Engineer: The target is a BON domain-containing protein from Hyphomicrobiales.
Target sequence: MAWWIPGSRDVINGIAVTPPEQDAPILVEEAVRLALEKDPLVDAAQVRVGVRRRVVRLTGWTKTEAIRAAAEADAWFVFSVDDVINEIEVGS
Starting nanobody, numbered sequentially along the chain: QVQLVESGGGLVQAGGSLRLACIASGRTSSILAMAWFRQAPGKEREFVAAILVENGYTYYGESVKGRFTISRDNAKNTVYLQMNRLKPEDTAVYFCAALEILSSSSSTTRSKRFWGQGTQVTVSS
The structures and the binding outcomes here are all computed, and no experiment stands behind either. The first step is one mutation in CDR3, arginine 113 to tryptophan. What does the arginine do beforehand?

Analyst: Its side chain hydrogen-bonds to the target's backbone at Trp76, Val78, Phe79 and Val81, and it packs against Trp76 and Phe79. With tryptophan, the predicted effect is negative, so the baseline stays as it is. The model cannot place Trp113 reliably. A likely reason is that tryptophan, though large and aromatic, cannot replace arginine's many hydrogen bonds.

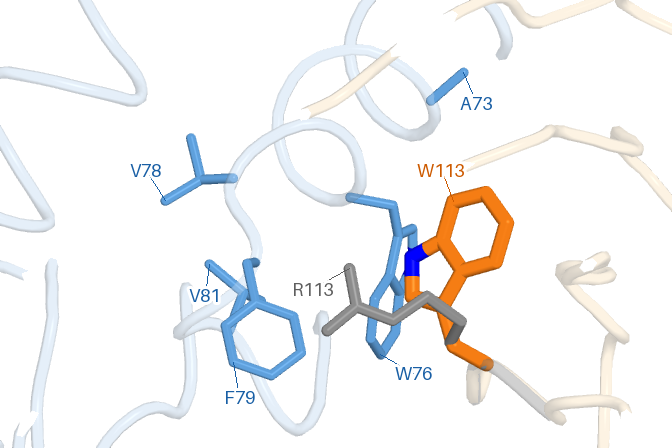
Arginine 113 to tryptophan, laid onto the earlier design's pose, near target Ala73, Trp76, Val78, Phe79 and Val81; old side chain gray, new one orange, target residues blue. Dashes in these pictures mark polar contacts in a single prediction; a bond that most other predictions lack is treated as absent in the text.

Engineer: Next come two CDR3 mutations together: serine 107 to threonine and threonine 109 to isoleucine. Ser107 sits only at the edge of target Arg68, Asn86 and Glu87. Thr109 hydrogen-bonds to Arg68 and pairs backbone to backbone with Asn86.

Analyst: This pair scores above the baseline and becomes the new one. Ile109 keeps the backbone pairing with Asn86 but now packs on Arg68 instead of hydrogen-bonding to it. Thr107 still makes only marginal contact, while the backbone of the binder's Ser106 gains a hydrogen bond to Arg68. The mutations arrive together, so neither can be credited alone.

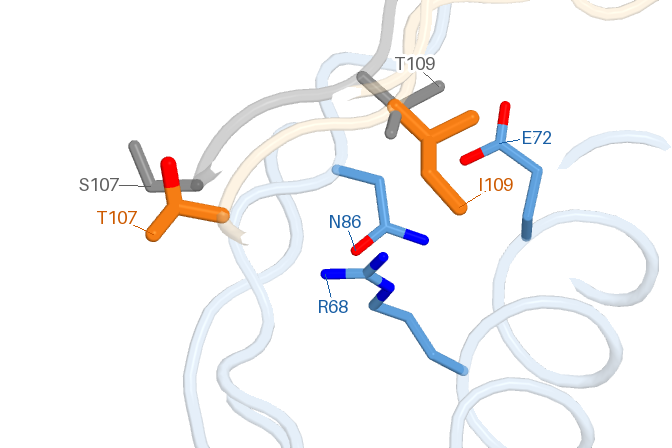
Threonine 109 to isoleucine and serine 107 to threonine, with target Arg68, Glu72 and Asn86.

Engineer: Now leucine 32 to glutamate in CDR1, with isoleucine 109 to phenylalanine. Leu32 packs on target Ala69 and Glu72; Ile109 has the contacts just described.

Analyst: By the model, this version is much less likely to bind, and the baseline is kept. Phe109 reaches more of the target, touching Arg68, Ala69, Glu72 and Asn86, but Glu32 sits close to Glu72. Repulsion between those two negative charges may contribute. Framework residues Phe37 and Arg45 also lose their packing on Phe79, and the two mutations' shares cannot be separated.

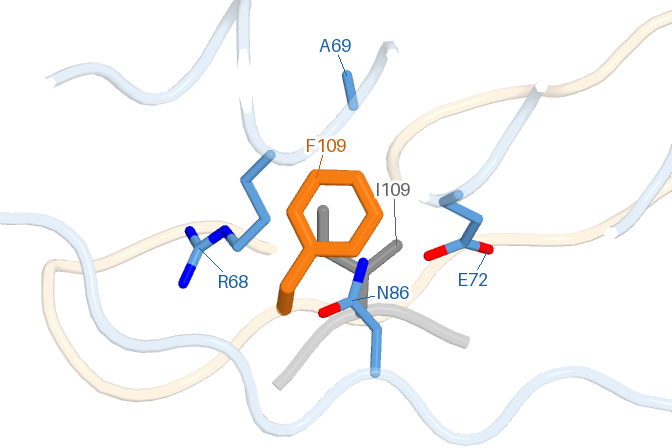
Isoleucine 109 to phenylalanine, with target Arg68, Ala69, Glu72 and Asn86.

Engineer: The next step is leucine 52 to tyrosine in CDR2. The leucine packs on target Ala70.

Analyst: Predicted affinity falls, and the baseline does not change. Tyr52 actually gains contacts: a side-chain hydrogen bond to the backbone of Ala70, plus packing on Ala70 and Ala73. Meanwhile Leu32 loses its packing on Glu72, and Arg110 loses Ile85. Perhaps the bulkier ring disturbs its neighbors, though the contacts alone don't settle it.

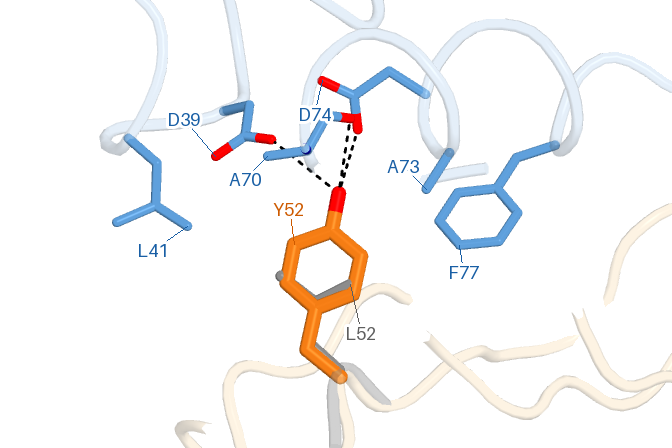
Leucine 52 to tyrosine, with the old binder laid onto the new pose, near target Asp39, Leu41, Ala70, Ala73, Asp74 and Phe77.

Engineer: And tyrosine 59 to asparagine, also in CDR2? Tyr59 hydrogen-bonds to target Asp39 and packs on Asp39 and Phe77.

Analyst: It scores level with the baseline, which is retained. Asn59 has no steady contact with the target, and Arg113 loses its hydrogen bonds to the backbone of Val78 and Phe79. In exchange, the backbone of Thr108 bonds to Arg68. Those gains and losses may roughly offset each other.

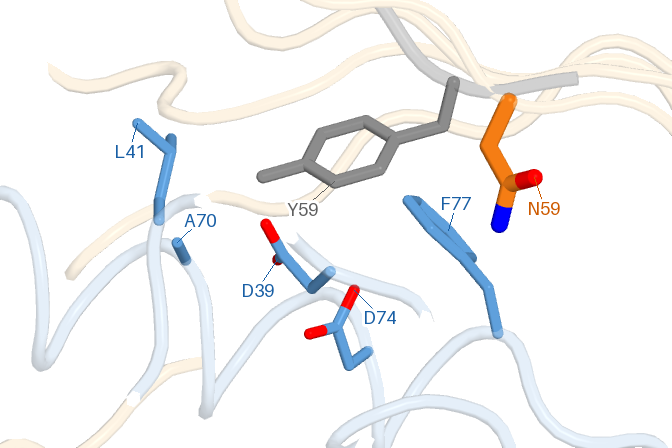
Tyrosine 59 to asparagine, with target Asp39, Leu41, Ala70, Asp74 and Phe77.

Engineer: Two arginines come next: tyrosine 57 to arginine in CDR2 and isoleucine 109 to arginine in CDR3. Tyr57 packs on target Pro40 and Leu41, and Ile109 on Arg68.

Analyst: The pair is predicted to bind far more weakly, so neither mutation is carried forward. Both arginines find opposite charges, Arg57 at Asp39 and Arg109 at Glu65 and Glu72. Yet Leu32 loses Ala69, and Ser106 loses its bond to Arg68. The new salt bridges evidently don't rescue the score, and the contacts don't show which mutation costs more.

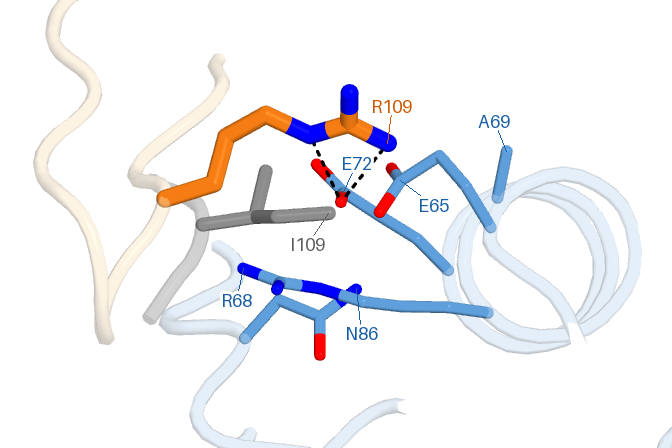
Isoleucine 109 to arginine, with the old binder laid onto the new pose, near target Glu65, Arg68, Ala69, Glu72 and Asn86.

Engineer: In CDR3, leucine 99 to tyrosine is paired with threonine 108 to isoleucine. Leu99 packs on target Ala73 and Trp76, while Thr108 only grazes Arg68, Asn86 and Glu87.

Analyst: The combination scores below the baseline, which stands. Tyr99 packs on Trp76 and Phe77, and Ile108 on Glu87. Elsewhere, Phe37 loses both Phe77 and Phe79, and Arg45 loses Phe79. Tyrosine's size may push the framework away from that aromatic patch, but the pairing leaves this uncertain.

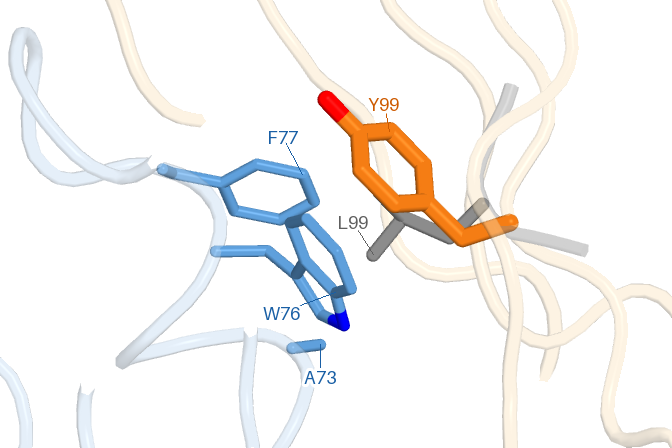
Leucine 99 to tyrosine, with target Ala73, Trp76 and Phe77.

Engineer: Take position 57 alone: tyrosine to leucine, starting from the packing on target Pro40 and Leu41.

Analyst: The predicted effect is negative, and Tyr57 stays in the baseline. Leu57 still packs on Leu41 but no longer on Pro40. The smaller, non-aromatic side chain probably covers less of this greasy spot.

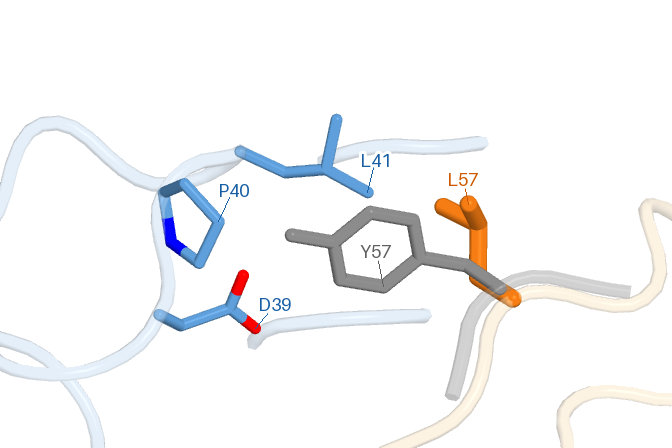
Tyrosine 57 to leucine, with target Asp39, Pro40 and Leu41.

Engineer: Now position 99 alone, leucine to isoleucine. The leucine packs on target Ala73 and Trp76.

Analyst: This one is more likely to bind, by the model, and Ile99 joins the baseline. It packs on Trp76 and Phe77, and Leu32 picks up Ala73. The hydrophobic character is unchanged, so a subtle difference in shape may matter. Tyr99 touched the same two aromatics, so those contacts alone don't explain the gain.

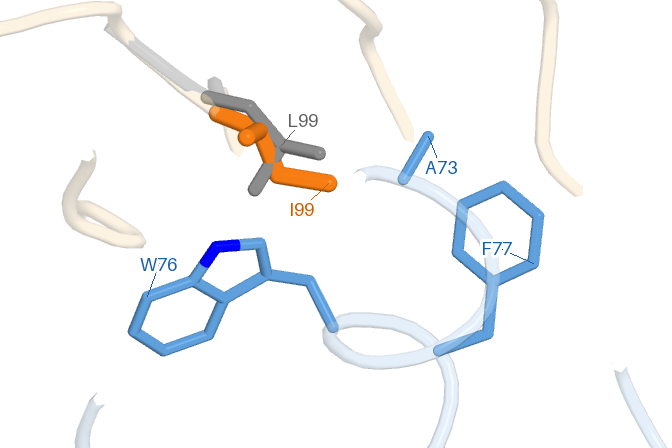
Leucine 99 to isoleucine, with target Ala73, Trp76 and Phe77.

Engineer: With Ile99 in place, the next step is leucine 52 to tyrosine. Leu52 still packs on target Ala70.

Analyst: Predicted affinity holds steady, and the baseline remains. Tyr52 hydrogen-bonds to Asp39, Asp74 and the backbone of Ala70, and packs on Leu41, Ala70, Ala73 and Phe77. Tyr59, however, gives up its hydrogen bond to Asp39. One tyrosine may partly be taking over the other's work.

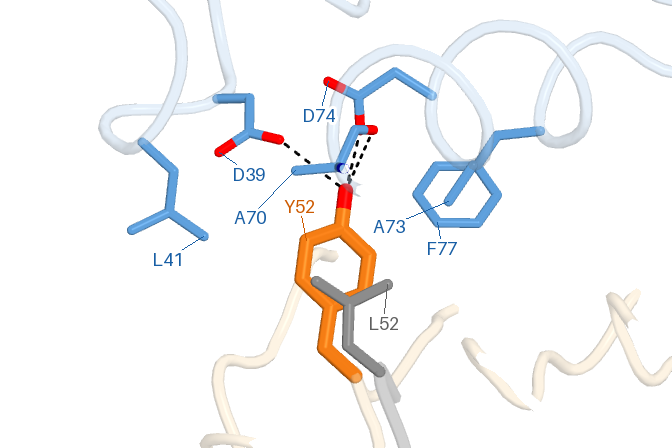
Leucine 52 to tyrosine, with target Asp39, Leu41, Ala70, Ala73, Asp74 and Phe77.

Engineer: Alanine 33 to methionine, in CDR1. The alanine scarcely reaches target Ala73.

Analyst: The mutant is predicted to bind more tightly, and it becomes the baseline. Met33 packs on Ala73 and Trp76, so its longer hydrophobic side chain plausibly fills space that alanine left open. The pose also shifts: Lys112 gains a salt bridge with Asp83 and Thr108 packs on Glu87, while Leu32 loses Ala69 and Ala73. Some of the benefit may come from that shift.

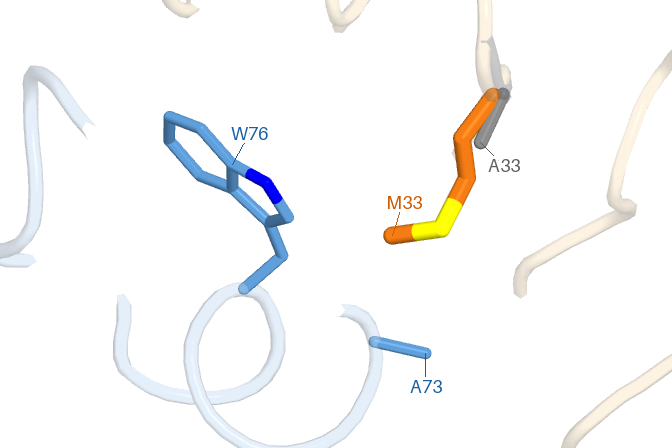
Alanine 33 to methionine, with the old binder laid onto the new pose, near target Ala73 and Trp76.

Engineer: Isoleucine 109 to threonine. In this pose, the isoleucine's one listed contact is the backbone pairing with target Asn86.

Analyst: No real change is predicted, and Ile109 stays. Thr109 keeps the same backbone pairing, which does not depend on the side chain. That probably explains the tolerance.

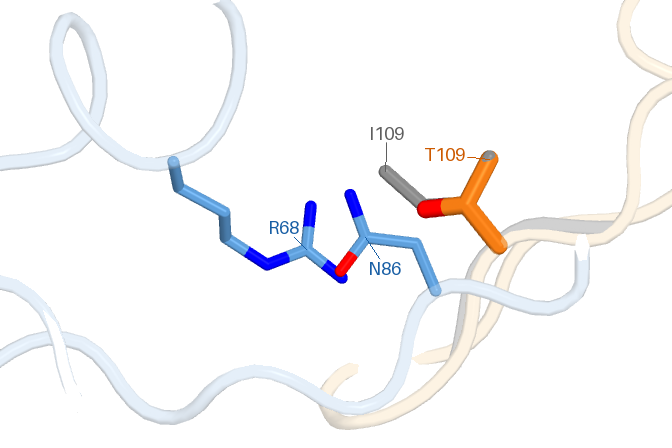
Isoleucine 109 to threonine, with target Arg68 and Asn86.

Engineer: Next, threonine 108 to arginine with arginine 113 to methionine. Thr108 packs on target Glu87. Arg113 has its hydrogen bonds to the loop backbone, its packing on Trp76 and Phe79, and a backbone pairing with Asp82.

Analyst: The double mutant scores far below the baseline, which is unchanged. Arg108 forms a salt bridge with Glu87, but Met113 retains only packing on Trp76. Phe37 and Arg45 also lose the Phe77 and Phe79 patch. Methionine cannot make arginine's side-chain hydrogen bonds, a likely part of the loss, though the two mutations are not isolated.

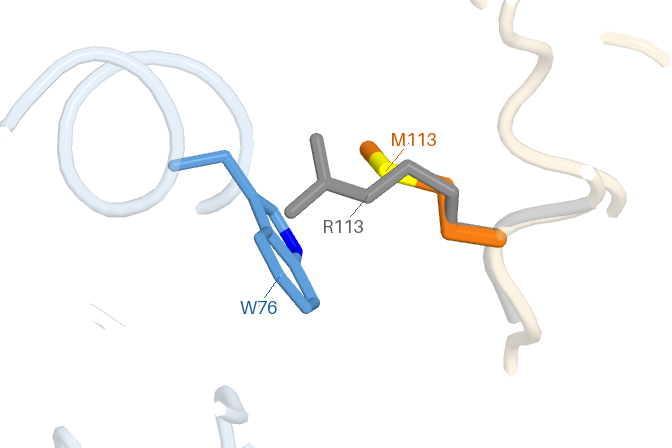
Arginine 113 to methionine, with the old binder laid onto the new pose, near target Trp76.

Engineer: Isoleucine 99 to valine. The isoleucine now packs on target Trp76.

Analyst: The score is essentially the same, so the baseline keeps isoleucine. Val99 still packs on Trp76. The two side chains are similar in shape and both hydrophobic, which fits the flat result.

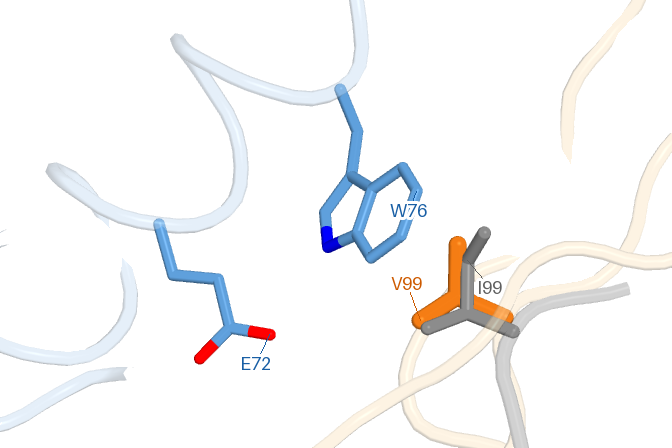
Isoleucine 99 to valine, with target Glu72 and Trp76.

Engineer: Isoleucine 99 to lysine, together with arginine 113 to leucine. Ile99 packs on target Trp76, and Arg113 still holds the loop backbone.

Analyst: Binding is much less likely, by the model, and both mutations are dropped. Neither new side chain can be placed with confidence, so there are no contacts to interpret. Leucine's inability to hydrogen-bond through its side chain may contribute, but lysine's share is unknown.

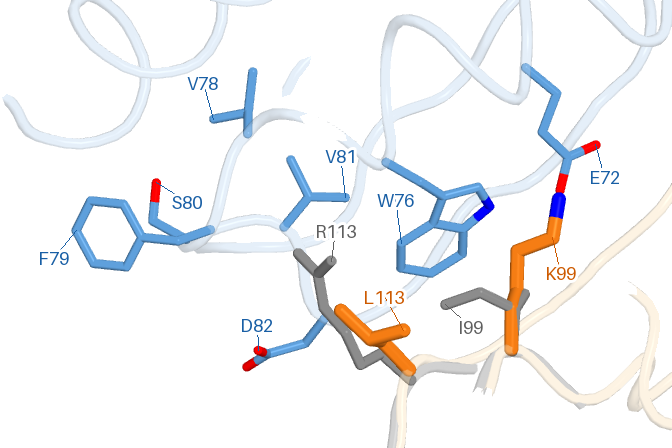
Arginine 113 to leucine and isoleucine 99 to lysine, laid onto the earlier design's pose, near target Glu72, Trp76, Val78, Phe79, Ser80, Val81 and Asp82.

Engineer: Isoleucine 109 to arginine, this time alone, with the backbone pairing to target Asn86 as the starting contact.

Analyst: It is predicted to bind more weakly, and Ile109 remains. Arg109 keeps that pairing and adds a salt bridge with Glu72, while Ser111 gains a hydrogen bond to Trp76. On paper these are gains, so the contacts do not explain the drop.

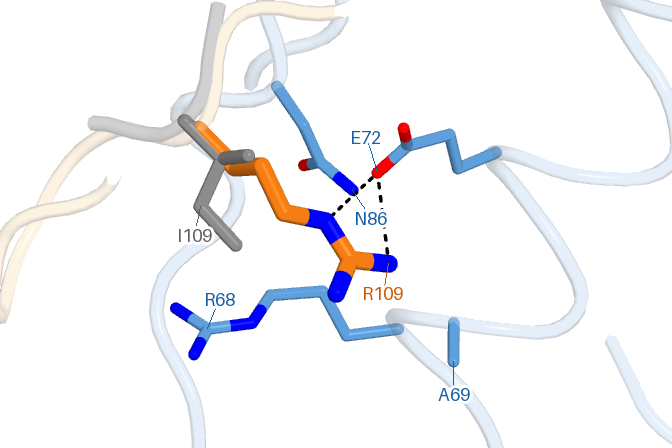
Isoleucine 109 to arginine, with target Arg68, Ala69, Glu72 and Asn86.

Engineer: Leucine 32 to isoleucine, in CDR1. The leucine is now only on the fringe of target Glu72.

Analyst: The predicted effect is neutral, and the baseline holds. Ile32 stays on the same fringe, and Met33 adds packing on Phe77. A similar hydrophobic side chain at a marginal position plausibly changes little.

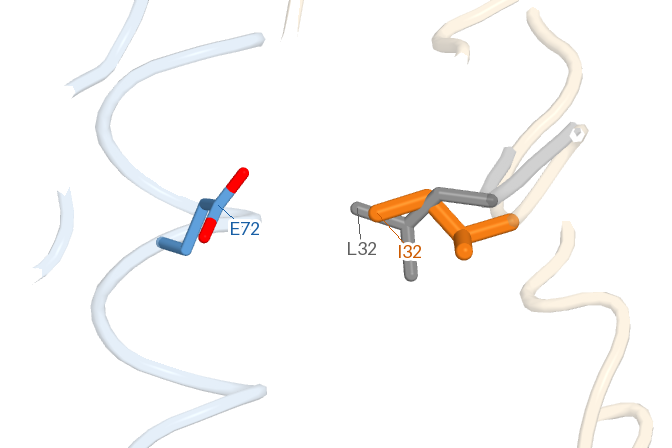
Leucine 32 to isoleucine, with target Glu72.

Engineer: Isoleucine 99 to glutamate, beginning from the packing on target Trp76.

Analyst: The model sees next to no difference, and isoleucine is kept. Glu99 still packs on Trp76, even though Lys112 loses its salt bridge with Asp83 and Arg113 its packing on Phe79. Keeping the Trp76 contact may be what makes the charge tolerable.

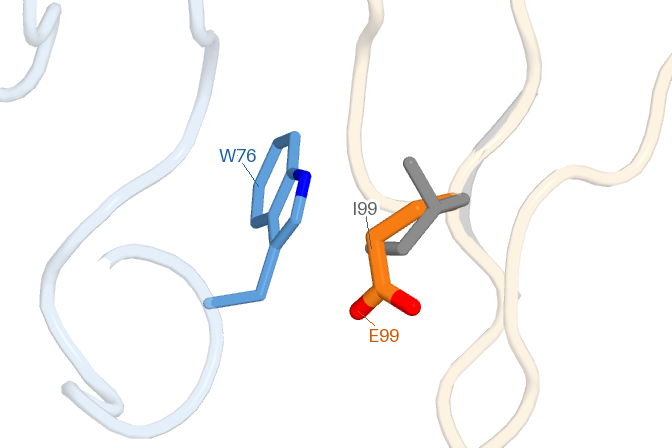
Isoleucine 99 to glutamate, with target Trp76.

Engineer: Which design stands as the best, and what does it carry?

Analyst: It is the baseline with methionine 33, isoleucine 99, threonine 107 and isoleucine 109, predicted to bind far better than the start.
Final sequence: QVQLVESGGGLVQAGGSLRLACIASGRTSSILMMAWFRQAPGKEREFVAAILVENGYTYYGESVKGRFTISRDNAKNTVYLQMNRLKPEDTAVYFCAAIEILSSSSTTIRSKRFWGQGTQVTVSS

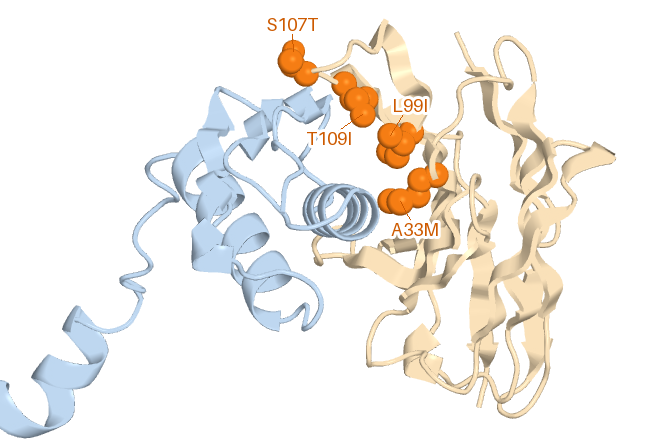
The whole final complex, target pale blue and binder pale orange, with the side chains that differ from the start as orange spheres.

Engineer: What does this target want from a binder?

Analyst: The predictions favor a hydrophobic and aromatic surface against target Trp76, Phe77 and Phe79, with polar anchors around it. Met33 and Ile99 cover Trp76, while framework Phe37, Arg45 and Phe47 cover the two phenylalanines. Position 33 favors a long hydrophobic side chain over alanine. Position 99 accepts isoleucine, valine or even glutamate; tyrosine and lysine appear only in weaker pairs, so their own effects are unclear.

Arg113 is the anchor to protect. Tryptophan alone lowers the prediction, and methionine and leucine each appear in much weaker pairs. Nearby, Lys112 offers a positive charge to Asp83, though losing that salt bridge in the glutamate 99 variant leaves the score level.

Position 109 needs its backbone pairing with Asn86 and accepts isoleucine or threonine, but arginine is unfavorable despite reaching an acidic partner. At position 57, tyrosine is favored over leucine. Positions 32, 52 and 59 have some freedom, though tyrosine 52 does worse before Ile99 is present, and glutamate 32 is suspect beside Glu72. Above all, the predictions advise against counting contacts or salt bridges as gains by themselves, since several variants add them and still score lower.